A binder to this site on a VapC family toxin, from a type II toxin-antitoxin system of Longimicrobium sp., faces a mixed surface. Hydrophobic side chains lie among charged groups and exposed backbone, so covering the former must not leave the latter without water or a partner.

Target: MPKPRIYLDTTIPSAFHTDRADPDMIERRATTRIWWDVAARSFELVVSDVVLQELSDGRPEQALLRLELVKNLRRLRSGPAELATALAYMRQKVMPGNPLADALHLAIASHQRCDVLVTWNYHHLANPNKLDRIKKLNAGMGLFLPRILTPKQLLEGG

Starting nanobody: QVQLVESGGGLVRPGGSLRLSCAASGSTSRIFAMGWYRQAPGKQRELVARIFNLGLINYADSVKGRFTISRDNAKNAVYLQMNSLKPEDTAVYYCNAITSSGGTQDYWGQGTQVTVSS

Backbone model:
């Protein structure tokens, strides 16, 4: 049996290498680094072309650090099926207020049968109302829904 | 700050079963993973199985399908059910816990001997 597959959205490498000085961001960085140290040894960590594109669009010095962090991880492709599913999420308004990239993260993780999608974008992706609607839409398309969790939830169990 | 106590090791014949137990005490609230490593004479310590908070599990390839890890959160205990044991499973088995206090910190038990022999 393969290791559990963990999809990292863009917020994870961004938090790992944030230079923000406010207390919330410092705590996020520390939590992300603690989780990463163990998770990289235990699971198959993956990213997608969407994550790489979003990281590339950041500030140059930060983009280099974040891209270096993920360079050896498996890269999942956003093919036609993943795009169609992400567009269905947007059309059915199951992800109100989310950009297309958020829908793509979830669509890719669903199609590629990732066990967990790890993100700091919790309120936009794991909102109970959104989660219930996404579960129903995925089930109707014959897709599994990855668990959506933050690094903090993974370390603390809730 | 975390103490780990293993039990359940012993001598069994090939094909037999054992159940290892590990109880954690002390500052257990920051434990986010518990598991089992093993070390055979002259070999490096290797991961056997690990269970994380929220039920994510990692097994070594050599034990998949034969060993099962489980956790009792109320008791702060982890268990390793070892079935279809082989002579190459002979080792000292160590309980491990990982905490998130000030970075990752590993805690280790004293080990329990498992011997699989005819």
């Amino acid at each position: 049996m393969p290791k559990p597959r963990i999809y990292l959205d863009t917020t994870i490498p961004s938090a790992f290498h944030t230079d923000r000085a406010d207390p919330d961001m410092i705590e996020r960085r520390a939590t992300t680094r603690i989780w990463w140290d163990v998770a990289a040894r235990s699971f198959e960590l993956v990213v997608s072309d969407v994550v790489l594109q979003e990281l590339s669009d950041g500030r140059p010095e930060q983009a280099l650090l974040r891209l270096e962090l993920v360079k050896n991880l498996r890269r999942l492709r956003s093919g036609p099926a993943e795009l169609a599913t992400a567009l269905a999420y947007m059309r059915q308004k199951v992800m109100p207020g989310n950009p297309l990239a958020d829908a793509l993260h979830l669509a890719i993780a669903s199609h590629q049968r990732c066990d967990v999608l790890v993100t700091w974008n919790y309120h936009h992706l794991a909102n109970p109302n959104k989660l219930d609607r996404i579960k129903k839409l995925n089930a109707g398309m014959g897709l599994f829904l990855p668990r959506i969790l933050t690094p903090k939830q993974l370390l603390e169990g809730g | 700050q975390v103490q780990l106590v293993e039990s359940g090791g012993g001598l069994v014949r090939p094909g037999g079963s054992l159940r290892l137990s590990c109880a954690a005490s002390g500052s257990t609230s920051r434990i986010f993973a518990m598991g089992w490593y093993r070390q055979a004479p002259g070999k490096q310590r290797e991961l056997v199985a690990r269970i994380f908070n929220l039920g994510l599990i990692n097994y070594a390839d050599s034990v998949k399908g034969r060993f099962t890890i489980s956790r009792d959160n109320a008791k702060n205990a982890v268990y390793l059910q070892m079935n279809s044991l082989k002579p190459e499973d002979t080792a000292v088995y160590y309980c491990n816990a990982i905490t998130s206090s000030g970075g990752t910190q590993d805690y280790w038990g004293q080990g329990t001997q498992v011997t699989v022999s005819s």

All structures and outcomes are computed rather than measured, with each effect drawn from a comparison of predicted interfaces. Each candidate is made from the parent, the best design so far, and judged against it. Numbering is sequential along each chain, and residues are the binder's unless marked as the target's.

## Candidate 1

Q: What does T104→M in CDR3 do?

A: Predicted affinity decreases sharply. T104 hydrogen-bonds to target D37 and rests against target I34 and V38. Methionine is longer and lacks the hydroxyl, which may be why this candidate cannot be placed reliably.

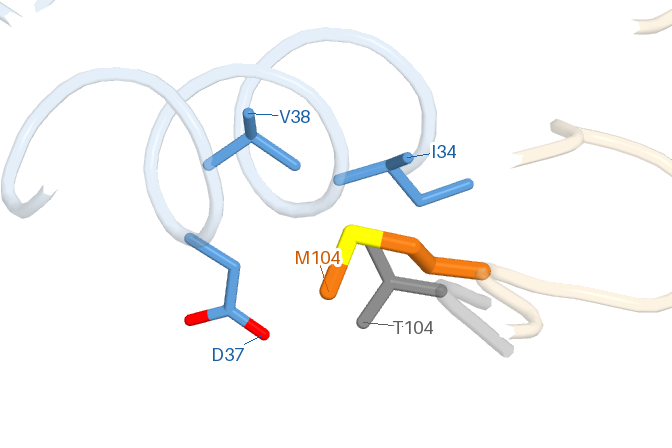
T104→M, with the old side chain gray, the new one orange, and target I34, D37 and V38 blue. Each close-up shows one of several predicted models, with close polar atoms joined by dashes; the discussion ignores those that don't recur across predictions.

## Candidate 2

Q: How does L54→F/T104→I, spanning CDR2 and CDR3, fare?

A: It is expected to be a much weaker binder. L54 lies against target L149, Q153 and G157, where a ring might crowd, and isoleucine cannot hydrogen-bond to target D37. The new pose is uncertain, and either swap could be responsible.

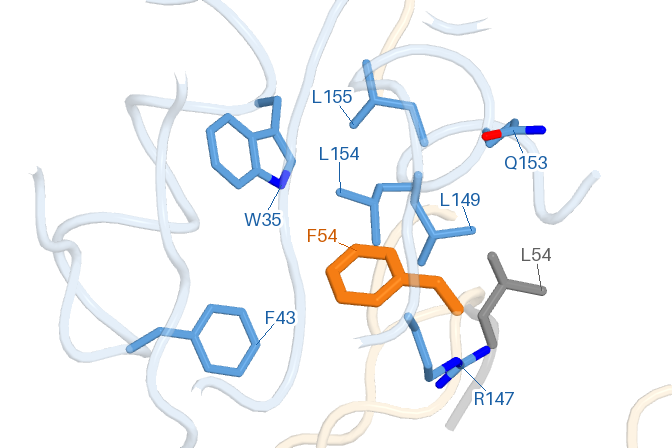
L54→F laid onto the parent's pose, near target R147, L149 and Q153.

## Candidate 3

Q: What about L54→E alone?

A: Predicted affinity is essentially unchanged, and the parent stays. Glutamate trades contact with target L149 and Q153 for target L154, while its backbone keeps the hydrogen bond to target R147. That bond needs no particular side chain, which may explain the tolerance.

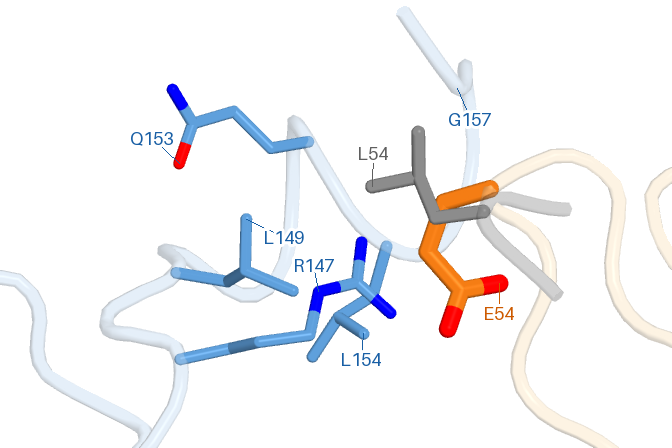
L54→E beside target R147, L149, Q153 and L154.

## Candidate 4

Q: What follows from F52→T/L54→F/I98→E/T104→V, across CDR2 and CDR3?

A: The set is expected to reduce affinity greatly, and no dependable pose emerges. It removes the F52 ring from target V38, S42 and F43, puts a charge where I98 meets target V38, and deletes the T104 hydroxyl. These effects cannot be separated from each other or from the added bulk at 54.

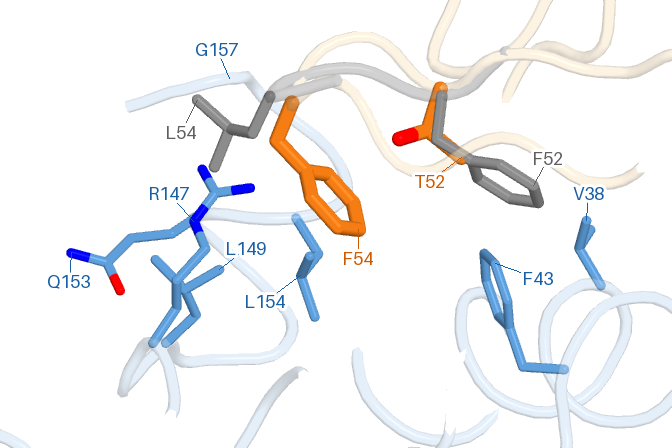
L54→F/F52→T laid onto the parent's pose, near target V38, F43 and R147.

## Candidate 5

Q: How does N53→Y/S100→I, in CDR2 and CDR3, compare?

A: A much weaker binder is expected. In the parent, N53 hydrogen-bonds to the backbone of target L155, and S100 touches target I34. Tyrosine may be too large to preserve that bond, though the candidate's placement is too uncertain to tell.

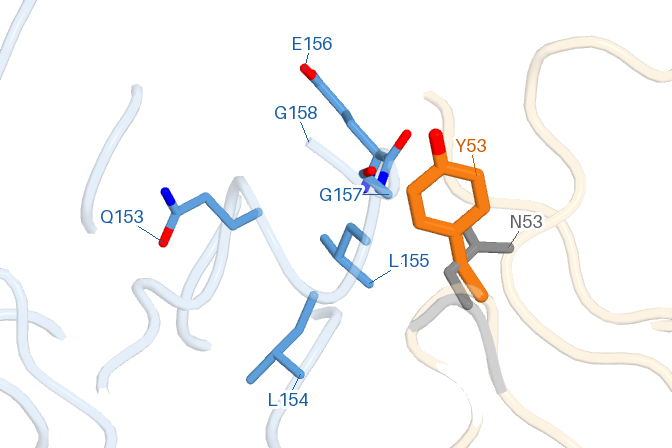
N53→Y laid onto the parent's pose, near target L154, L155 and G157.

## Candidate 6

Q: What is the effect of L54→V/T104→I?

A: Predicted affinity decreases, and the pose is unsettled. Losing the hydroxyl that bonds to target D37 is again a plausible cause. The drop is milder than in candidate 2, suggesting that valine suits position 54 better than phenylalanine here.

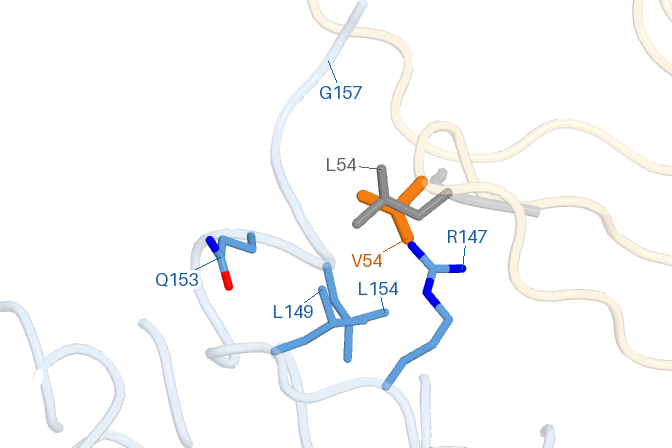
L54→V beside target R147, L149 and Q153.

## Candidate 7

Q: What happens with N53→Q/G103→A?

A: The pair is expected to reduce affinity. G103, in CDR3, only grazes target I34. Glutamine may carry the amide past the target L155 backbone, or alanine may restrict the loop, but there is no trustworthy pose to decide between them.

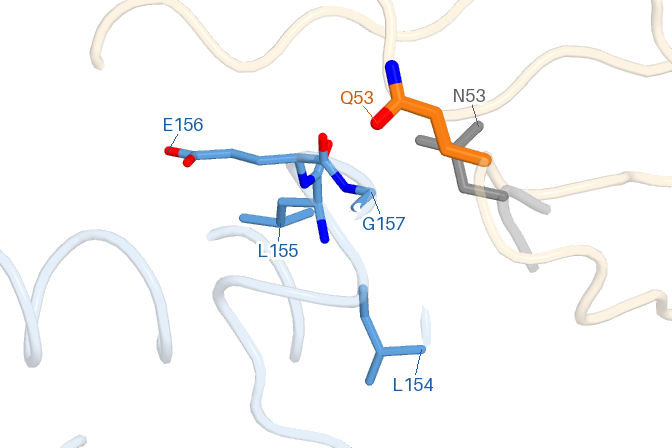
N53→Q beside target L154, L155 and G157.

## Candidate 8

Q: What does L54→V/I57→T/N58→E/Q105→T, mostly in CDR2, do?

A: Predicted affinity increases, and this becomes the parent. V54 keeps the backbone bond to target R147 and meets target L154 and G157. Position 58 gives up a hydrogen bond to the target S42 backbone and lies against target K3, whose positive charge may suit glutamate. Positions 57 and 105 make little or no contact before or after.

Elsewhere, N53 gains a bond to the target L154 backbone and R50 loses its bond to target S42. F32 shifts from target I34 to F43, and F52 from target V38 to P4. No single swap can take the credit.

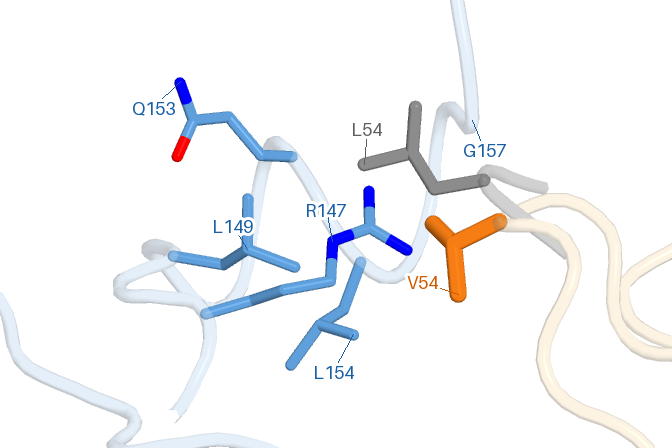
L54→V beside target R147, L154 and G157.

## Candidate 9

Q: How does L56→N in CDR2 fare?

A: It is expected to reduce affinity sharply. L56 sits against the nonpolar ring of target P4, whereas the asparagine version has no well-defined placement. The two side chains are similar in size, so hydrophobic character is probably what matters.

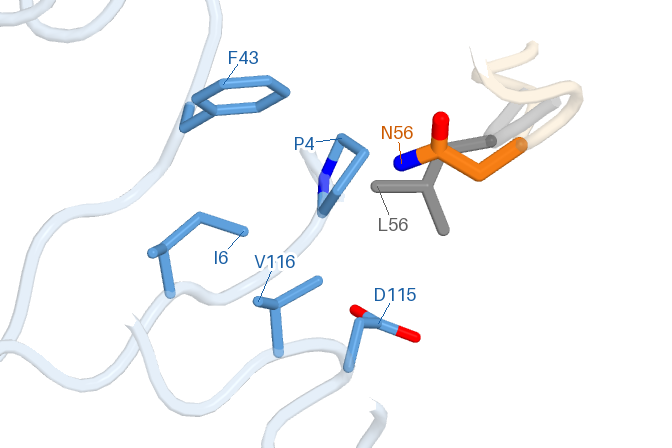
L56→N laid onto the parent's pose, near target P4, F43 and V116.

## Candidate 10

Q: What comes of F32→V/S100→V, in CDR1 and CDR3?

A: Predicted affinity decreases steeply, leaving the pose in doubt. F32 spans target V38, F43 and L155, a hydrophobic patch that valine is probably too short to cover. S100 makes only light contact, but losing its hydroxyl may also contribute.

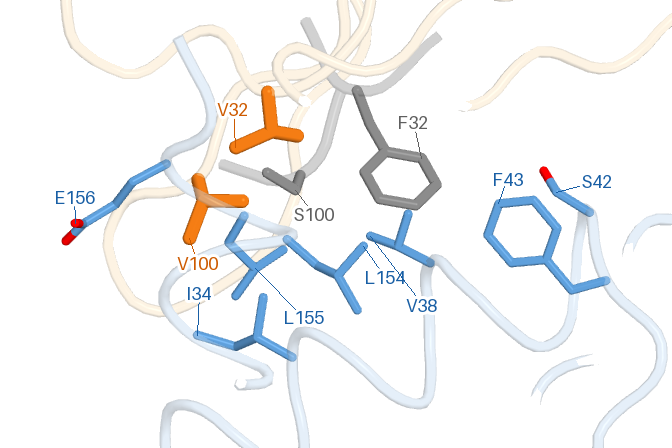
F32→V/S100→V beside target V38, F43 and L155.

## Candidate 11

Q: What does S101→G in CDR3 do?

A: It is expected to enhance affinity and is carried forward. Serine has no lasting target contact, glycine merely brushes target I34, and N53 loses its bond to the target L154 backbone. The contacts do not explain the gain; a more flexible loop is one possibility.

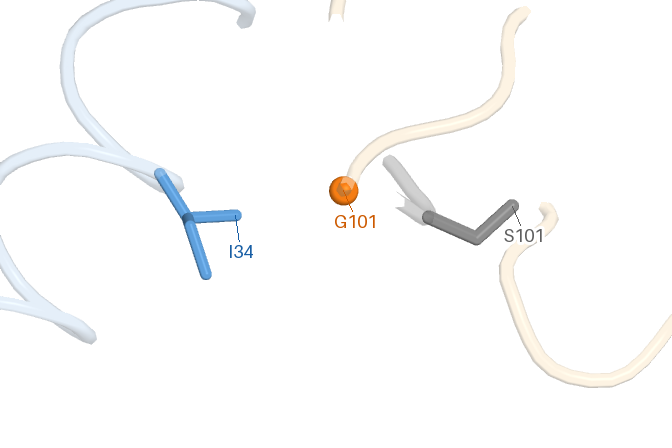
S101→G beside target I34.

## Candidate 12

Q: How does E58→D compare?

A: This is expected to be a weaker binder. Aspartate touches target P4 instead of target K3, and T104 loses contact with target R41. The charge is unchanged, so glutamate's longer reach appears to matter.

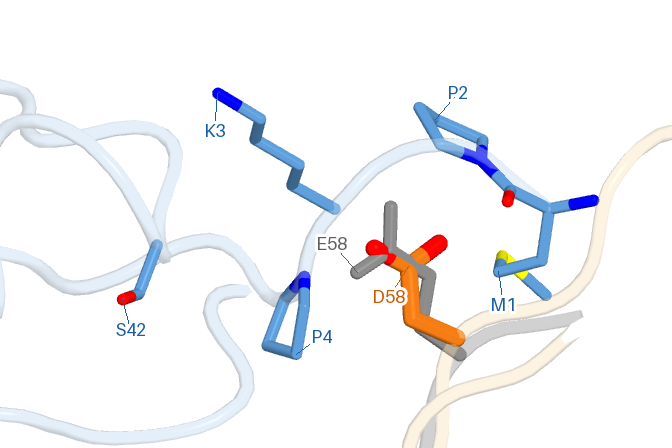
E58→D beside target K3 and P4.

## Candidate 13

Q: What follows from T99→D/S100→T in CDR3?

A: A stronger binder is expected, and it becomes the parent. Threonine's extra methyl plausibly explains its firmer contact with target V38 and L155, which serine only skims. Position 99 loses a faint contact with target V38, and T104 parts from target R41. Meanwhile R30 in CDR1 gains contact with target L155 and a salt bridge to target E156. Either swap, or both, could drive the gain.

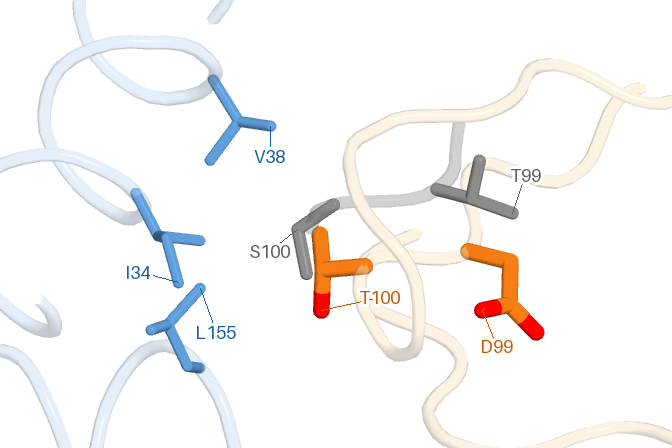
T99→D/S100→T beside target I34, V38 and L155.

## Candidate 14

Q: What is the effect of F52→Y/V54→W?

A: Predicted affinity decreases greatly. F52 nestles among target P4, S42 and F43, and V54 against target L154 and G157. An added hydroxyl and a bulky indole may not fit these spaces, though the new arrangement cannot be established.

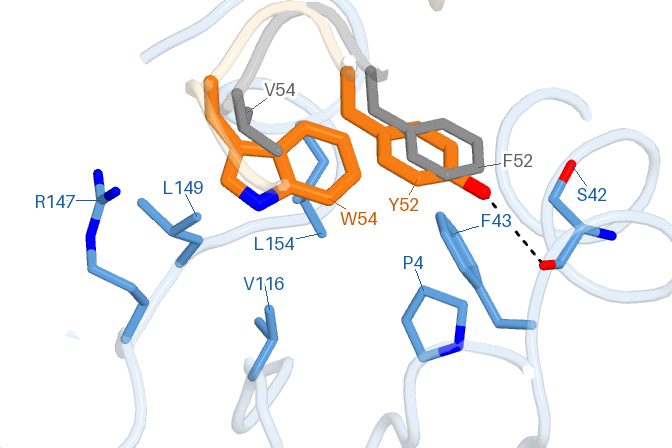
F52→Y/V54→W beside target P4, F43, R147 and L154.

## Candidate 15

Q: What about F52→I/T100→V?

A: A large decrease in affinity is predicted, with no reliable pose. Isoleucine offers no flat ring to target P4 and F43, while valine keeps threonine's shape beside target V38 and L155 but drops its hydroxyl. Hydrophobicity alone seems insufficient at one or both positions.

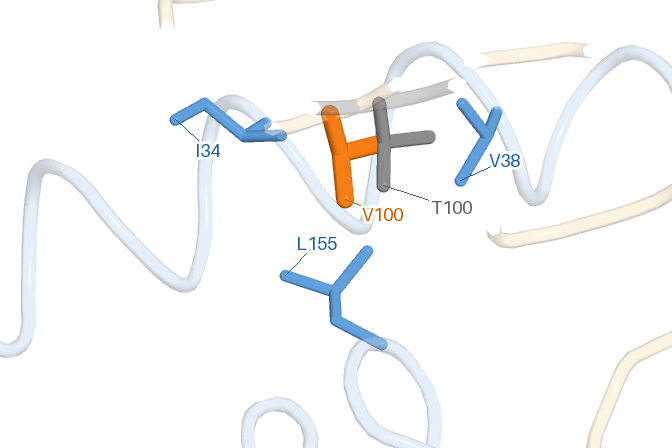
T100→V beside target I34, V38 and L155.

## Candidate 16

Q: How does F52→N/V54→W fare?

A: It is expected to reduce affinity. The nanobody adopts a different pose, with N52 hydrogen-bonded to the target S78 backbone and W54 against target D49 and Q53. These contacts apparently do not compensate for leaving target F43 and R147.

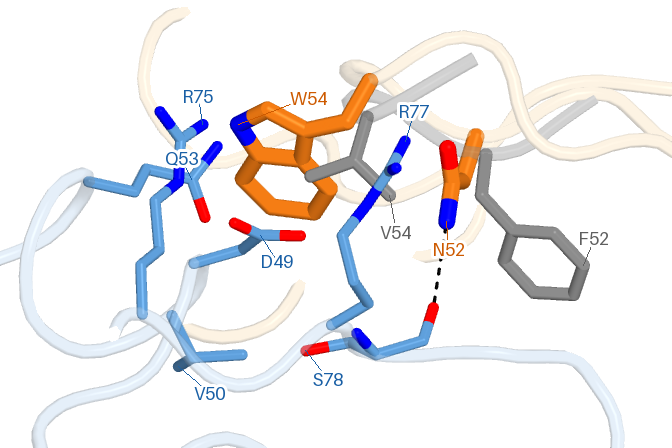
F52→N/V54→W, with the parent laid onto the new pose, near target D49, Q53 and S78.

## Candidate 17

Q: What does R30→Y/F32→I/R50→S/T104→I, touching every CDR, do?

A: This is expected to be a far weaker binder, and its placement is unclear. It removes the charge paired with target E156, the ring against target V38, F43 and L155, and the hydroxyl bonded to target D37. R50 only grazes target R41 and S42, but no swap can be singled out or cleared.

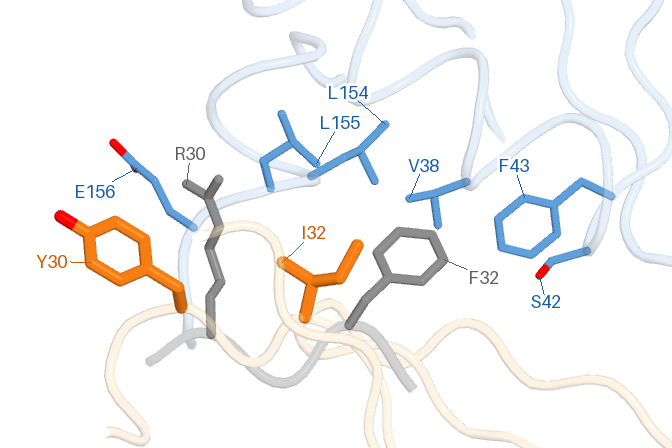
R30→Y/F32→I beside target V38, F43, L155 and E156.

## What the target wants

The best design is candidate 13, which differs from the start by L54→V/I57→T/N58→E/T99→D/S100→T/S101→G/Q105→T. It is expected to be a far stronger binder than the starting nanobody, and its interface is predicted with moderate confidence.

Final nanobody: QVQLVESGGGLVRPGGSLRLSCAASGSTSRIFAMGWYRQAPGKQRELVARIFNVGLTEYADSVKGRFTISRDNAKNAVYLQMNSLKPEDTAVYYCNAIDTGGGTTDYWGQGTQVTVSS

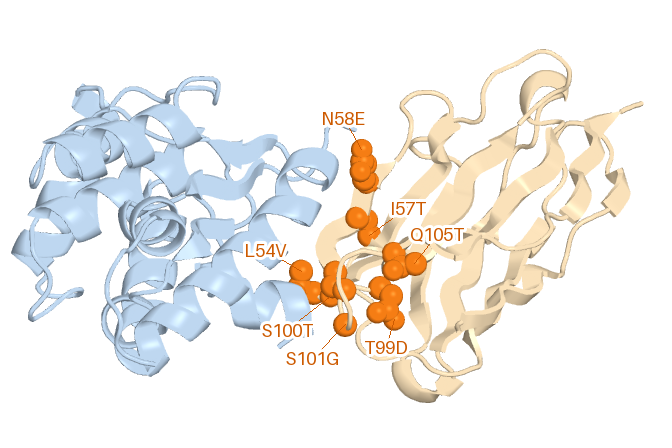
The final complex, with the target pale blue, the binder pale orange and the side chains that differ from the start as orange spheres.

The predictions favor a hydrophobic center: phenylalanines at 32 and 52 around target F43, leucine at 56 against target P4, and threonine at 100 against target V38 and L155. Around it they favor short hydrogen-bonding side chains, T104 for target D37 and N53 for the backbone of target L154 and L155.

At the edges, the model pairs opposite charges: R30 with target E156, D106 with target R41, and the long E58 beside target K3. Framework residues D61 and K64 meet target M1. Position 54 bonds to target R147 through its backbone and accepts leucine, glutamate or valine, while glycine is favored over serine at 101.

The predictions argue most directly against methionine at 104, asparagine at 56 and aspartate at 58. They also disfavor replacing F32, F52 or N53, putting an aromatic ring at 54, or using other nonpolar residues at 104, although those swaps appear only in combination with others.